The target was a Sel1 repeat family protein from Gammaproteobacteria.

Target sequence: MNQLNNTFSTWLHIAMLVTVSLSFTACVTTSPKMAEELQLGKRNFEAGYYKRAFQTLLPLAAAGKAEAEYAVGYMYYYGYGVAQDTDTGRFWINKAAEQKYPPAIKALQLMDQQANPAYRAKQQMELITPGVT

Starting nanobody, numbered sequentially along the chain like the target: QVQLVESGGGLVQAGGSLRLSCAASGFTFSVWRMEWYRQAPGKEREGVASISASGHGTRYADSVKGRFTISRDNAKNTVYLQMNSLKPEDTAVYYCNVAQKLPGPFGRDYWGQGTQVTVSA

Here is the predicted structure of the unmutated complex.
Amino acid sequence: MNQLNNTFSTWLHIAMLVTVSLSFTACVTTSPKMAEELQLGKRNFEAGYYKRAFQTLLPLAAAGKAEAEYAVGYMYYYGYGVAQDTDTGRFWINKAAEQKYPPAIKALQLMDQQANPAYRAKQQMELITPGVT
Amino acid sequence: QVQLVESGGGLVQAGGSLRLSCAASGFTFSVWRMEWYRQAPGKEREGVASISASGHGTRYADSVKGRFTISRDNAKNTVYLQMNSLKPEDTAVYYCNVAQKLPGPFGRDYWGQGTQVTVSA
């Protein structure tokens, strides 16, 4: 019964996906204010108003918006609009990576590479140049 | 506000010298390795020189080794590139940035405007 089982399973998966999608879509789309605030935080960040951007983005990060979590983590990591704190920066970047946000996954990889003593010793001994590293 | 502002470029004849500056503000400059990059027309951006947070570890691309010197002043949040014995192939826009830069928020990498260096034959 591979064809009938696949068809039945397909209908069951479609029904579950529709139900889950409607629930998640309703949760995501019930706050147009959050979408507007994310855009405001983005525009302030891009314009260099980092304290304003941080103040707008932090509540969105606390609400679990991965793009805001990453932005807040980045801002802590470099000290943009907030006193630099790489541990707090990593905390927020990790939350975004838990949601599979690709820039956060890459950022964790880069941070782990930077923390490796063998890698840091190699950097002190060799210049990073195009085509060699 | 966080900024990286490159300056000191210009037009110079081969064999001449220039000193580039990169003024940093709005972040904790002194804990980061800083780098100079350059981009010639039609080419990809390439690393030129790198300096550790303390200022004591330096690295150079082979093409500039012995001619360029990177330095920094952590009290002024500034990194410098002294360029001597300039050649026409050094013609490019020069940029500074943090080494090992994490991906920028909102799908963008953030670079300054750079400073143009043009070396005439």
């Amino acid at each position: 019964m591979n064809q009938l089982n696949n068809t039945f399973s397909t209908w069951l998966h479609i029904a579950m996906l529709v139900t889950v999608s409607l629930s998640f879509t309703a949760c995501v789309t019930t706050s147009p204010k959050m979408a507007e605030e994310l855009q405001l935080g983005k525009r302030n960040f891009e314009a260099g108003y980092y304290k304003r951007a941080f103040q707008t983005l932090l509540p969105l990060a606390a609400a679990g918006k991965a793009e805001a979590e990453y932005a807040v983590g980045y801002m802590y990591y470099y000290g943009y609009g907030v006193a630099q704190d790489t541990d707090t920066g990593r905390f927020w970047i990790n939350k975004a990576a838990e949601q599979k946000y690709p820039p956060a996954i890459k950022a964790l990889q880069l941070m782990d590479q930077q923390a490796n003593p063998a890698y840091r010793a190699k950097q002190q001994m060799e210049l990073i140049t195009p085509g060699v590293t | 506000q966080v900024q990286l502002v490159e300056s000191g470029g210009g037009l110079v004849q081969a064999g001449g010298s220039l000193r580039l500056s990169c003024a940093a503000s709005g972040f904790t400059f002194s804990v980061w390795r800083m780098e100079w990059y350059r981009q010639a027309p039609g080419k990809e951006r390439e690393g030129v020189a790198s300096i550790s947070a303390s200022g004591h570890g330096t690295r150079y691309a082979d093409s500039v080794k012995g001619r360029f010197t990177i330095s920094r002043d952590n009290a002024k949040n500034t990194v410098y590139l002294q360029m001597n014995s300039l050649k026409p192939e050094d013609t490019a826009v020069y940029y500074c940035n943090v080494a090992q830069k994490l991906p920028g928020p909102f799908g963008r990498d953030y670079w300054g405007q750079g400073t143009q260096v043009t070396v005439s034959a």

All structures and effects on binding were computed, not measured, and reflect how favorably each predicted interface was judged.

In the G26Q/F27S/S50K variant, predicted recognition of the target was improved over the start, and this became the working design. In CDR1, Q26 grazed target Q84 as well as G79, while S27 gave up the phenylalanine's marginal contacts. K50 in CDR2 brushed target L127. The binder repositioned, with T28 hydrogen bonding to target Q84 and K101 engaging target Y78 and Y80, so the benefit may have been indirect.

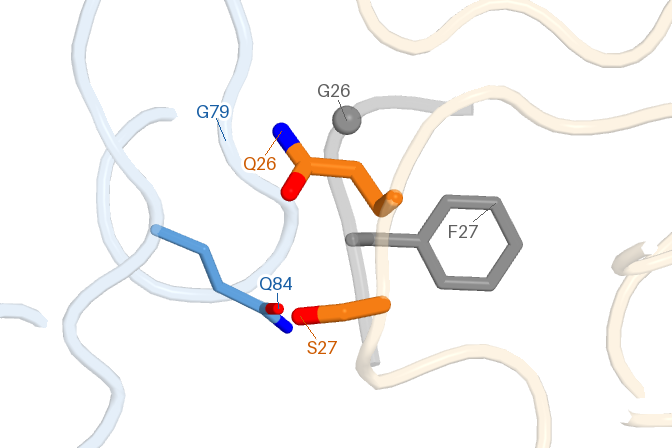
G26Q/F27S near target G79 and Q84, with the old binder overlaid on the new pose, old side chains in gray, new ones in orange and target residues in blue. The close-ups each come from a single predicted structure, whose polar contacts are dashed; the discussion ignores those that don't recur across predictions.

Swapped into the working design, T28R/G104P impaired predicted binding and was dropped. The long arginine lost the hydrogen bond that T28 had made to target Q84. In CDR3, proline only skimmed target Y70 and Y74, as glycine had, and K101 lost its contacts.

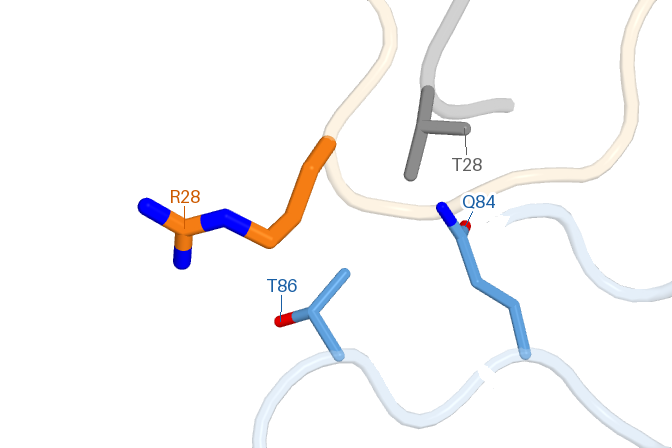
T28R with target Q84 and T86.

Adding K50R/S52G/G104D was expected to weaken binding, and it was set aside. Both CDR2 positions lost their faint contact with target L127. D104 gained a hydrogen bond to target Y74, which apparently did not make up for K101 leaving target Y78 and Y80.

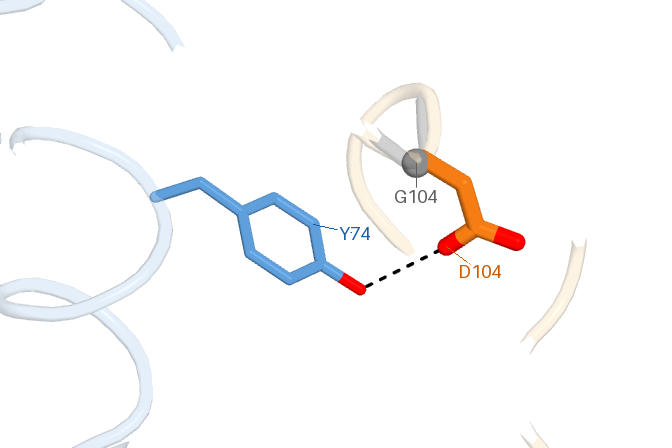
G104D with target Y74.

In the Q100L/P103I variant, modelled recognition was poorer, and the working design stood. Leucine lay against target Q114 and Y119 but could not replace the glutamine's hydrogen bonds to target Y119 and Q123. I103 kept the backbone hydrogen bond to target Y70 but lost target A107, and binder K101 again disengaged.

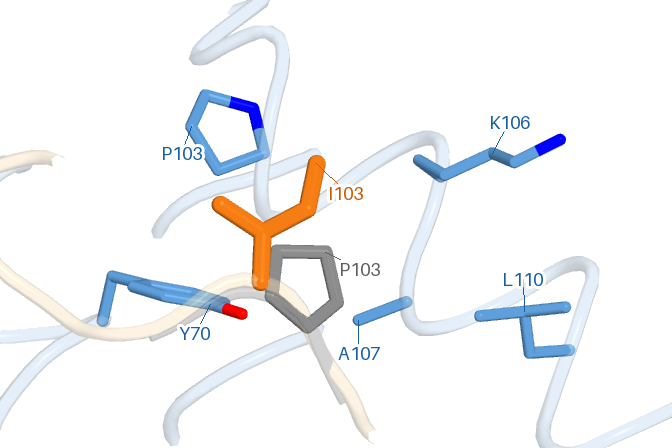
P103I with target Y70, P103, K106, A107 and L110.

The Q26R/P105R change severely impaired predicted binding and was discarded. No reliable pose emerged, so the new contacts were unknown. Binder P105 had nestled among target F45, A71 and Y74, a largely nonpolar site that probably suited a long, charged arginine poorly.

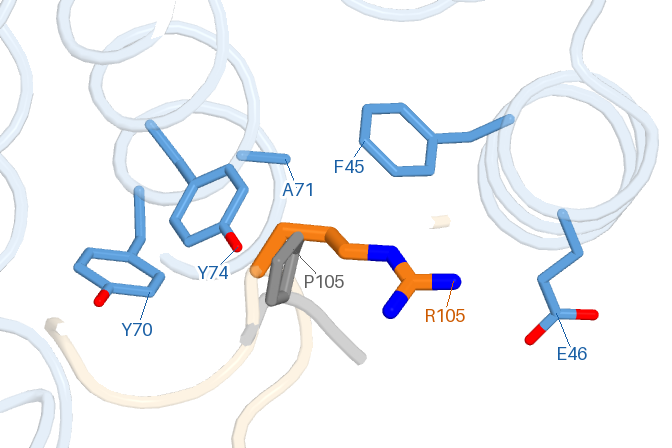
P105R with target F45, E46, Y70, A71 and Y74.

Introducing I51P/L102I/F106M was expected to make binding weaker, and it was not kept. In CDR3, I102 retained most of the leucine's contacts but lost target M111. F106 had spanned target K42, F45, L57, E67 and A71, whereas methionine held only K42, suggesting that the broad ring mattered. P51 in CDR2 lost a faint contact with target L127, and the binder shifted.

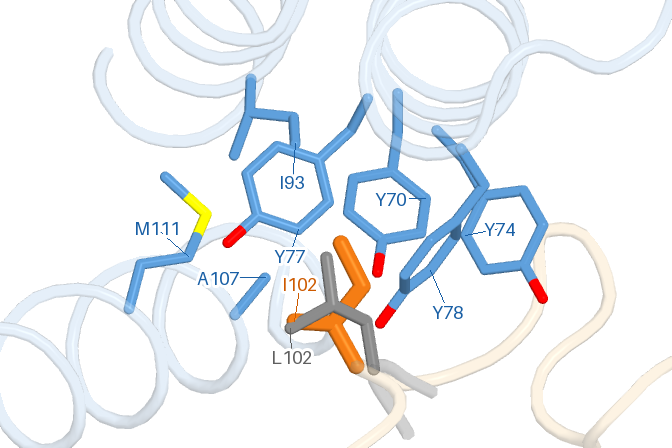
L102I with target Y70, Y74, Y77, Y78, I93, A107 and M111.

For L102M/G104W, computed recognition fell below that of the working design, which was retained. M102 lost target L110 and the backbone hydrogen bond to target Y78. W104 reached target F45, Y74 and Y80, but its bulk may have displaced the loop: the binder moved, K101 lost its contacts, and the salt bridge from R108 to target E46 broke.

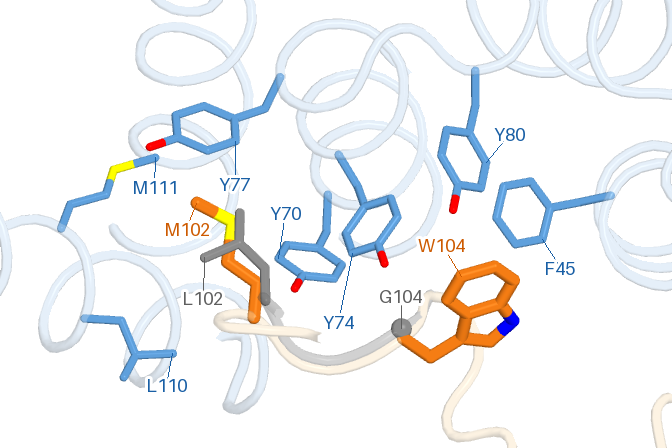
L102M/G104W with target F45, Y70, Y74, Y77, Y80, L110 and M111.

Placed in the working design, S52N/G104A impaired modelled binding and was dropped. N52 still brushed target L127 but no longer Q124, and A104 made the same light contacts as glycine. These local differences explained little, although the binder resettled and lost its hydrogen bonds from T28 to target Q84 and from K101 to target Y80.

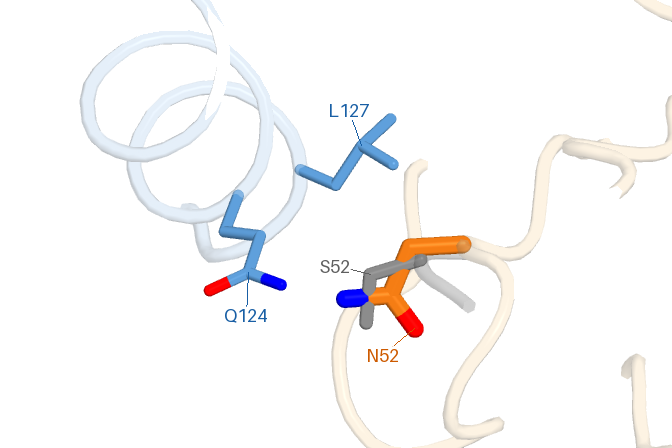
S52N with target Q124 and L127.

Adding Q26G/R108M was predicted to weaken binding, and it was not adopted. Glycine made no lasting contact. M108 in CDR3 traded the salt bridge to target E46 for packing against target F45 and E46, while the binder shifted and the T28 and K101 contacts were lost.

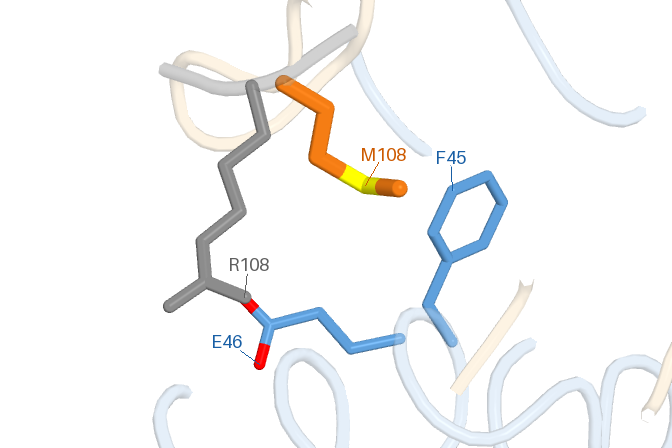
R108M with target F45 and E46.

In the R108H/Y110T variant, predicted recognition was improved, and it became the working design. H108 also exchanged the salt bridge for packing against target F45 and E46, so that ion pair appeared dispensable. Binder Y110 had rested on those same residues. The smaller T110 instead fitted among target F45, Y50, Y74 and Y80, hydrogen bonding to the last two. A short hydroxyl side chain plausibly suited this tyrosine cluster, though neither mutation was tested alone.

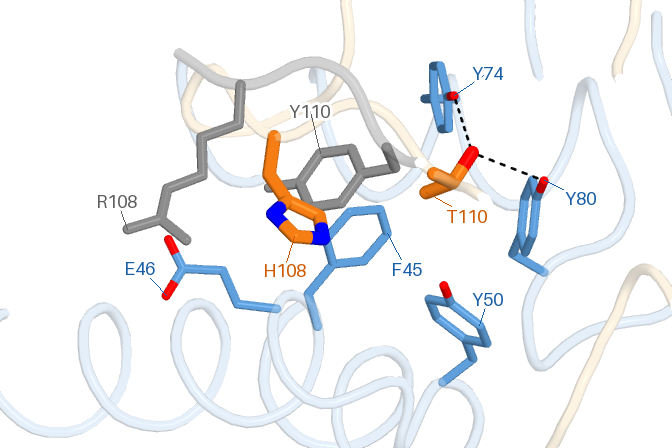
R108H/Y110T with target F45, E46, Y50, Y74 and Y80.

Swapped into this design, G104H/P105D greatly impaired predicted binding and was discarded. The variant could not be placed on the target with confidence. Like arginine earlier, aspartate would have brought a charge to the proline's site at target F45, A71 and Y74, and histidine may have crowded the adjacent turn.

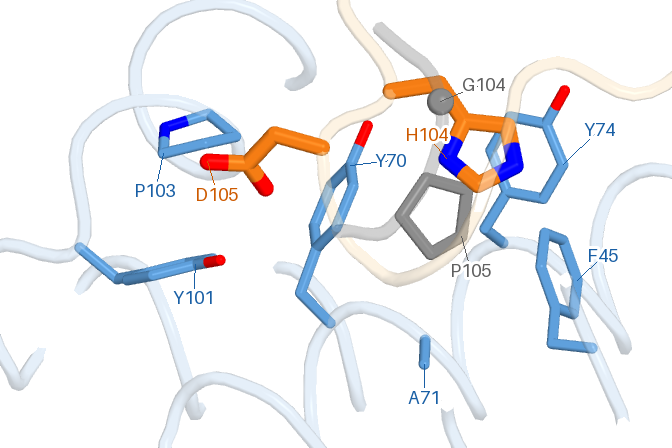
G104H/P105D overlaid on the earlier design's pose, with target F45, Y70, A71, Y74, Y101 and P103.

Adding S27N/H108D was expected to make binding much weaker, and the working design stood. N27 lost the serine's slight contact with target Q84. D108 held neither target F45 nor E46, possibly because the glutamate repelled it. The binder moved, and its W32 lost target Y77 and T86.

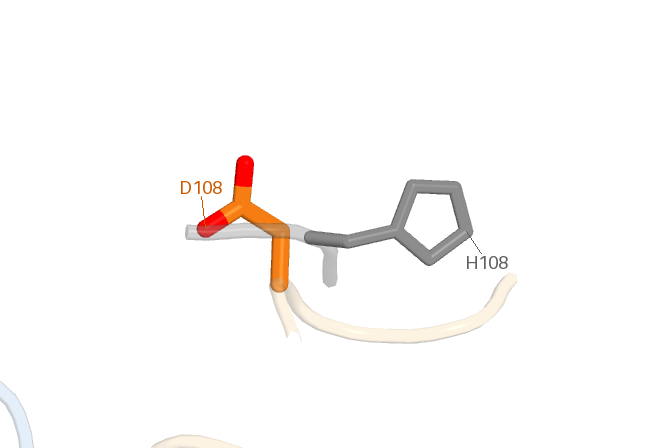
H108D, with the old binder overlaid on the new pose and no target residue near enough to draw.

With Q26G/T28P, modelled recognition was poorer, and the variant was set aside. G26 lost light contacts with target G79 and Q84. Proline, lacking an amide hydrogen, did not keep the backbone hydrogen bond that T28 now made to target Q84. Binder S27 bonded to Q84 instead, but T110 lost its packing against target Y74.

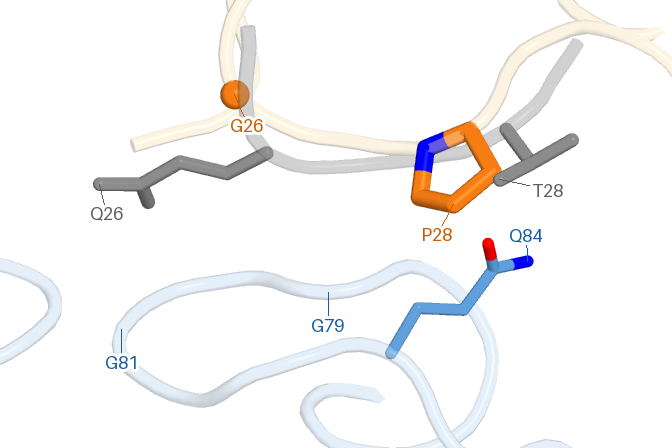
Q26G/T28P with target G79, G81 and Q84.

The Q26Y/S27N change boosted predicted binding and was carried into the working design. Where glutamine and serine had only grazed the target, Y26 lay against target Y78 and Q84, and N27 hydrogen bonded with Q84 through both backbone and side chain. N27 had made no stable contact alongside H108D, so its value probably depended on its neighbors and the pose.

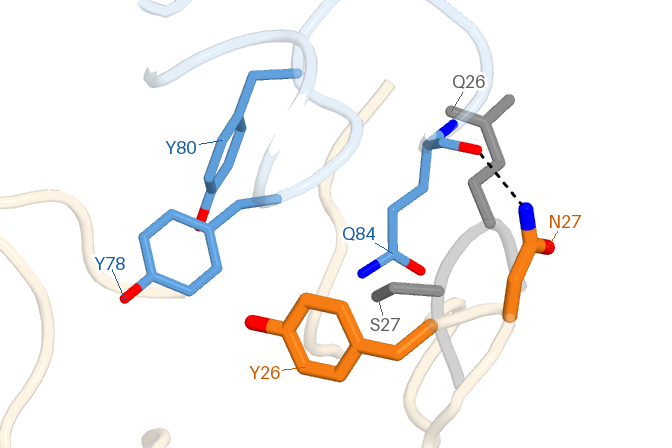
Q26Y/S27N with target Y78, Y80 and Q84, the old binder overlaid on the new pose.

Introducing N27F/K101Y/T110Y was expected to weaken binding sharply, and it was not kept. F27 lost all of the asparagine's contacts with target Q84. Binder Y101 hydrogen bonded to target Y74 but gave up target Y78 and Y80. Binder Y110 returned to target F45 and E46, leaving the tyrosine cluster. The larger rings thus appeared to fit worse than the polar residues they replaced.

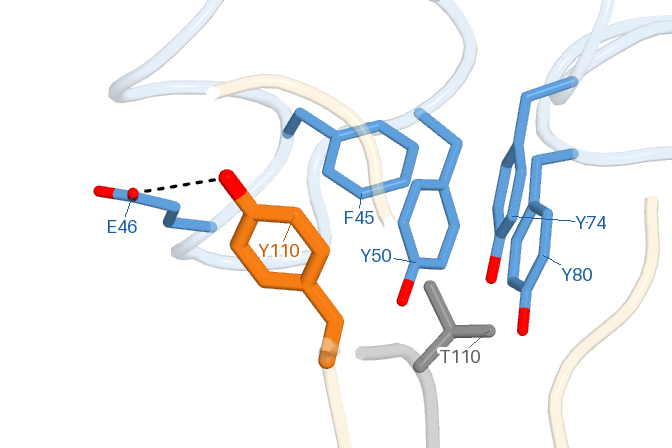
T110Y with target F45, E46, Y50, Y74 and Y80.

In the L102V/P103N variant, computed recognition was far poorer, and the working design was retained. The shorter V102 no longer reached target Y77. N103 kept the backbone hydrogen bond to target Y70 but lost the proline's packing against target K106 and A107. Binder Y26, N27 and H108 also lost packing, suggesting a wider loosening.

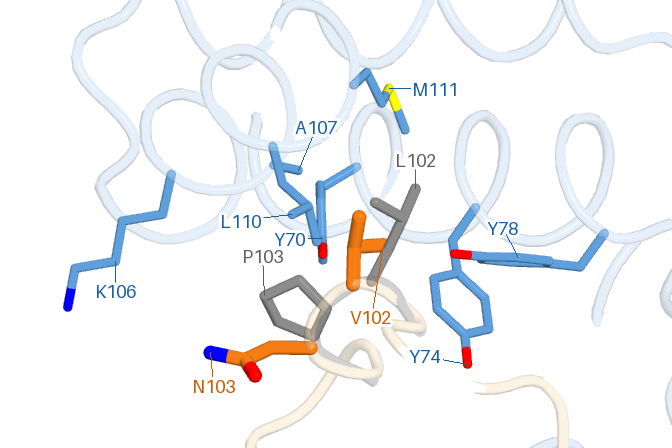
L102V/P103N with target Y70, Y74, Y78, K106, A107, L110 and M111.

Swapped into the working design, L102I/G104D strongly impaired predicted binding and was dropped. As before, isoleucine lost target M111 and aspartate gained a hydrogen bond to target Y74. CDR1 also loosened its hold on target Q84. Both mutations had appeared in weaker designs earlier, but their effects were never separated.

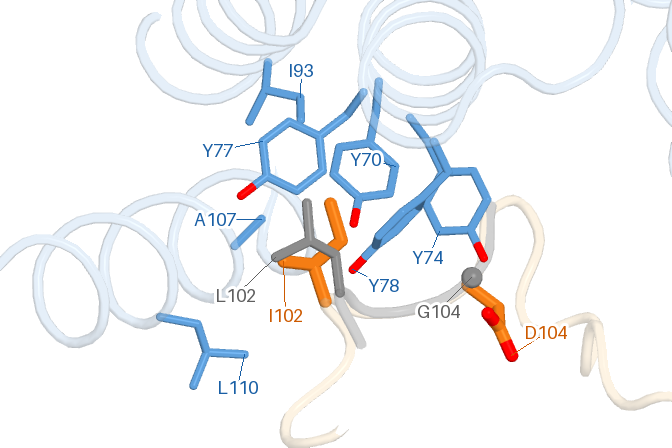
L102I/G104D with target Y70, Y74, Y77, Y78, I93, A107 and L110.

The best design carried G26Y/F27N/S50K/R108H/Y110T relative to the start. It was predicted to bind far better, with a confidently modelled interface.

Final sequence: QVQLVESGGGLVQAGGSLRLSCAASYNTFSVWRMEWYRQAPGKEREGVAKISASGHGTRYADSVKGRFTISRDNAKNTVYLQMNSLKPEDTAVYYCNVAQKLPGPFGHDTWGQGTQVTVSA

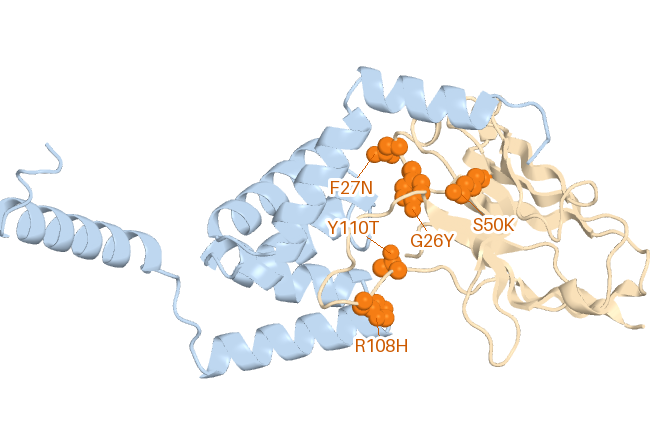
The final complex, with the target in pale blue, the binder in pale orange and side chains that differ from the start as orange spheres.

Overall, the predictions favored a CDR3 fitted closely to the target's tyrosine-rich helices, although every design combined mutations and individual preferences remained inferences. At the core, they favored binder L102 in the pocket of target Y74, Y77, Y78, A107, L110 and M111, compact prolines at binder 103 and 105, a flexible glycine between them, and an aromatic ring at 106 against target F45 and L57. Around this core, they favored Q100 and K101 for hydrogen bonds to target Y119 and Y80, histidine at 108 beside target F45 and E46, and a small hydroxyl residue at 110 for target Y74 and Y80. In CDR1, they favored an aromatic residue at 26 against target Y78 and hydrogen bonding from 27 and 28 to target Q84. They disfavored charge at binder 105, an acid at 108, bulky rings at 27 and 110, and every replacement tried from 102 to 106, even conservative ones.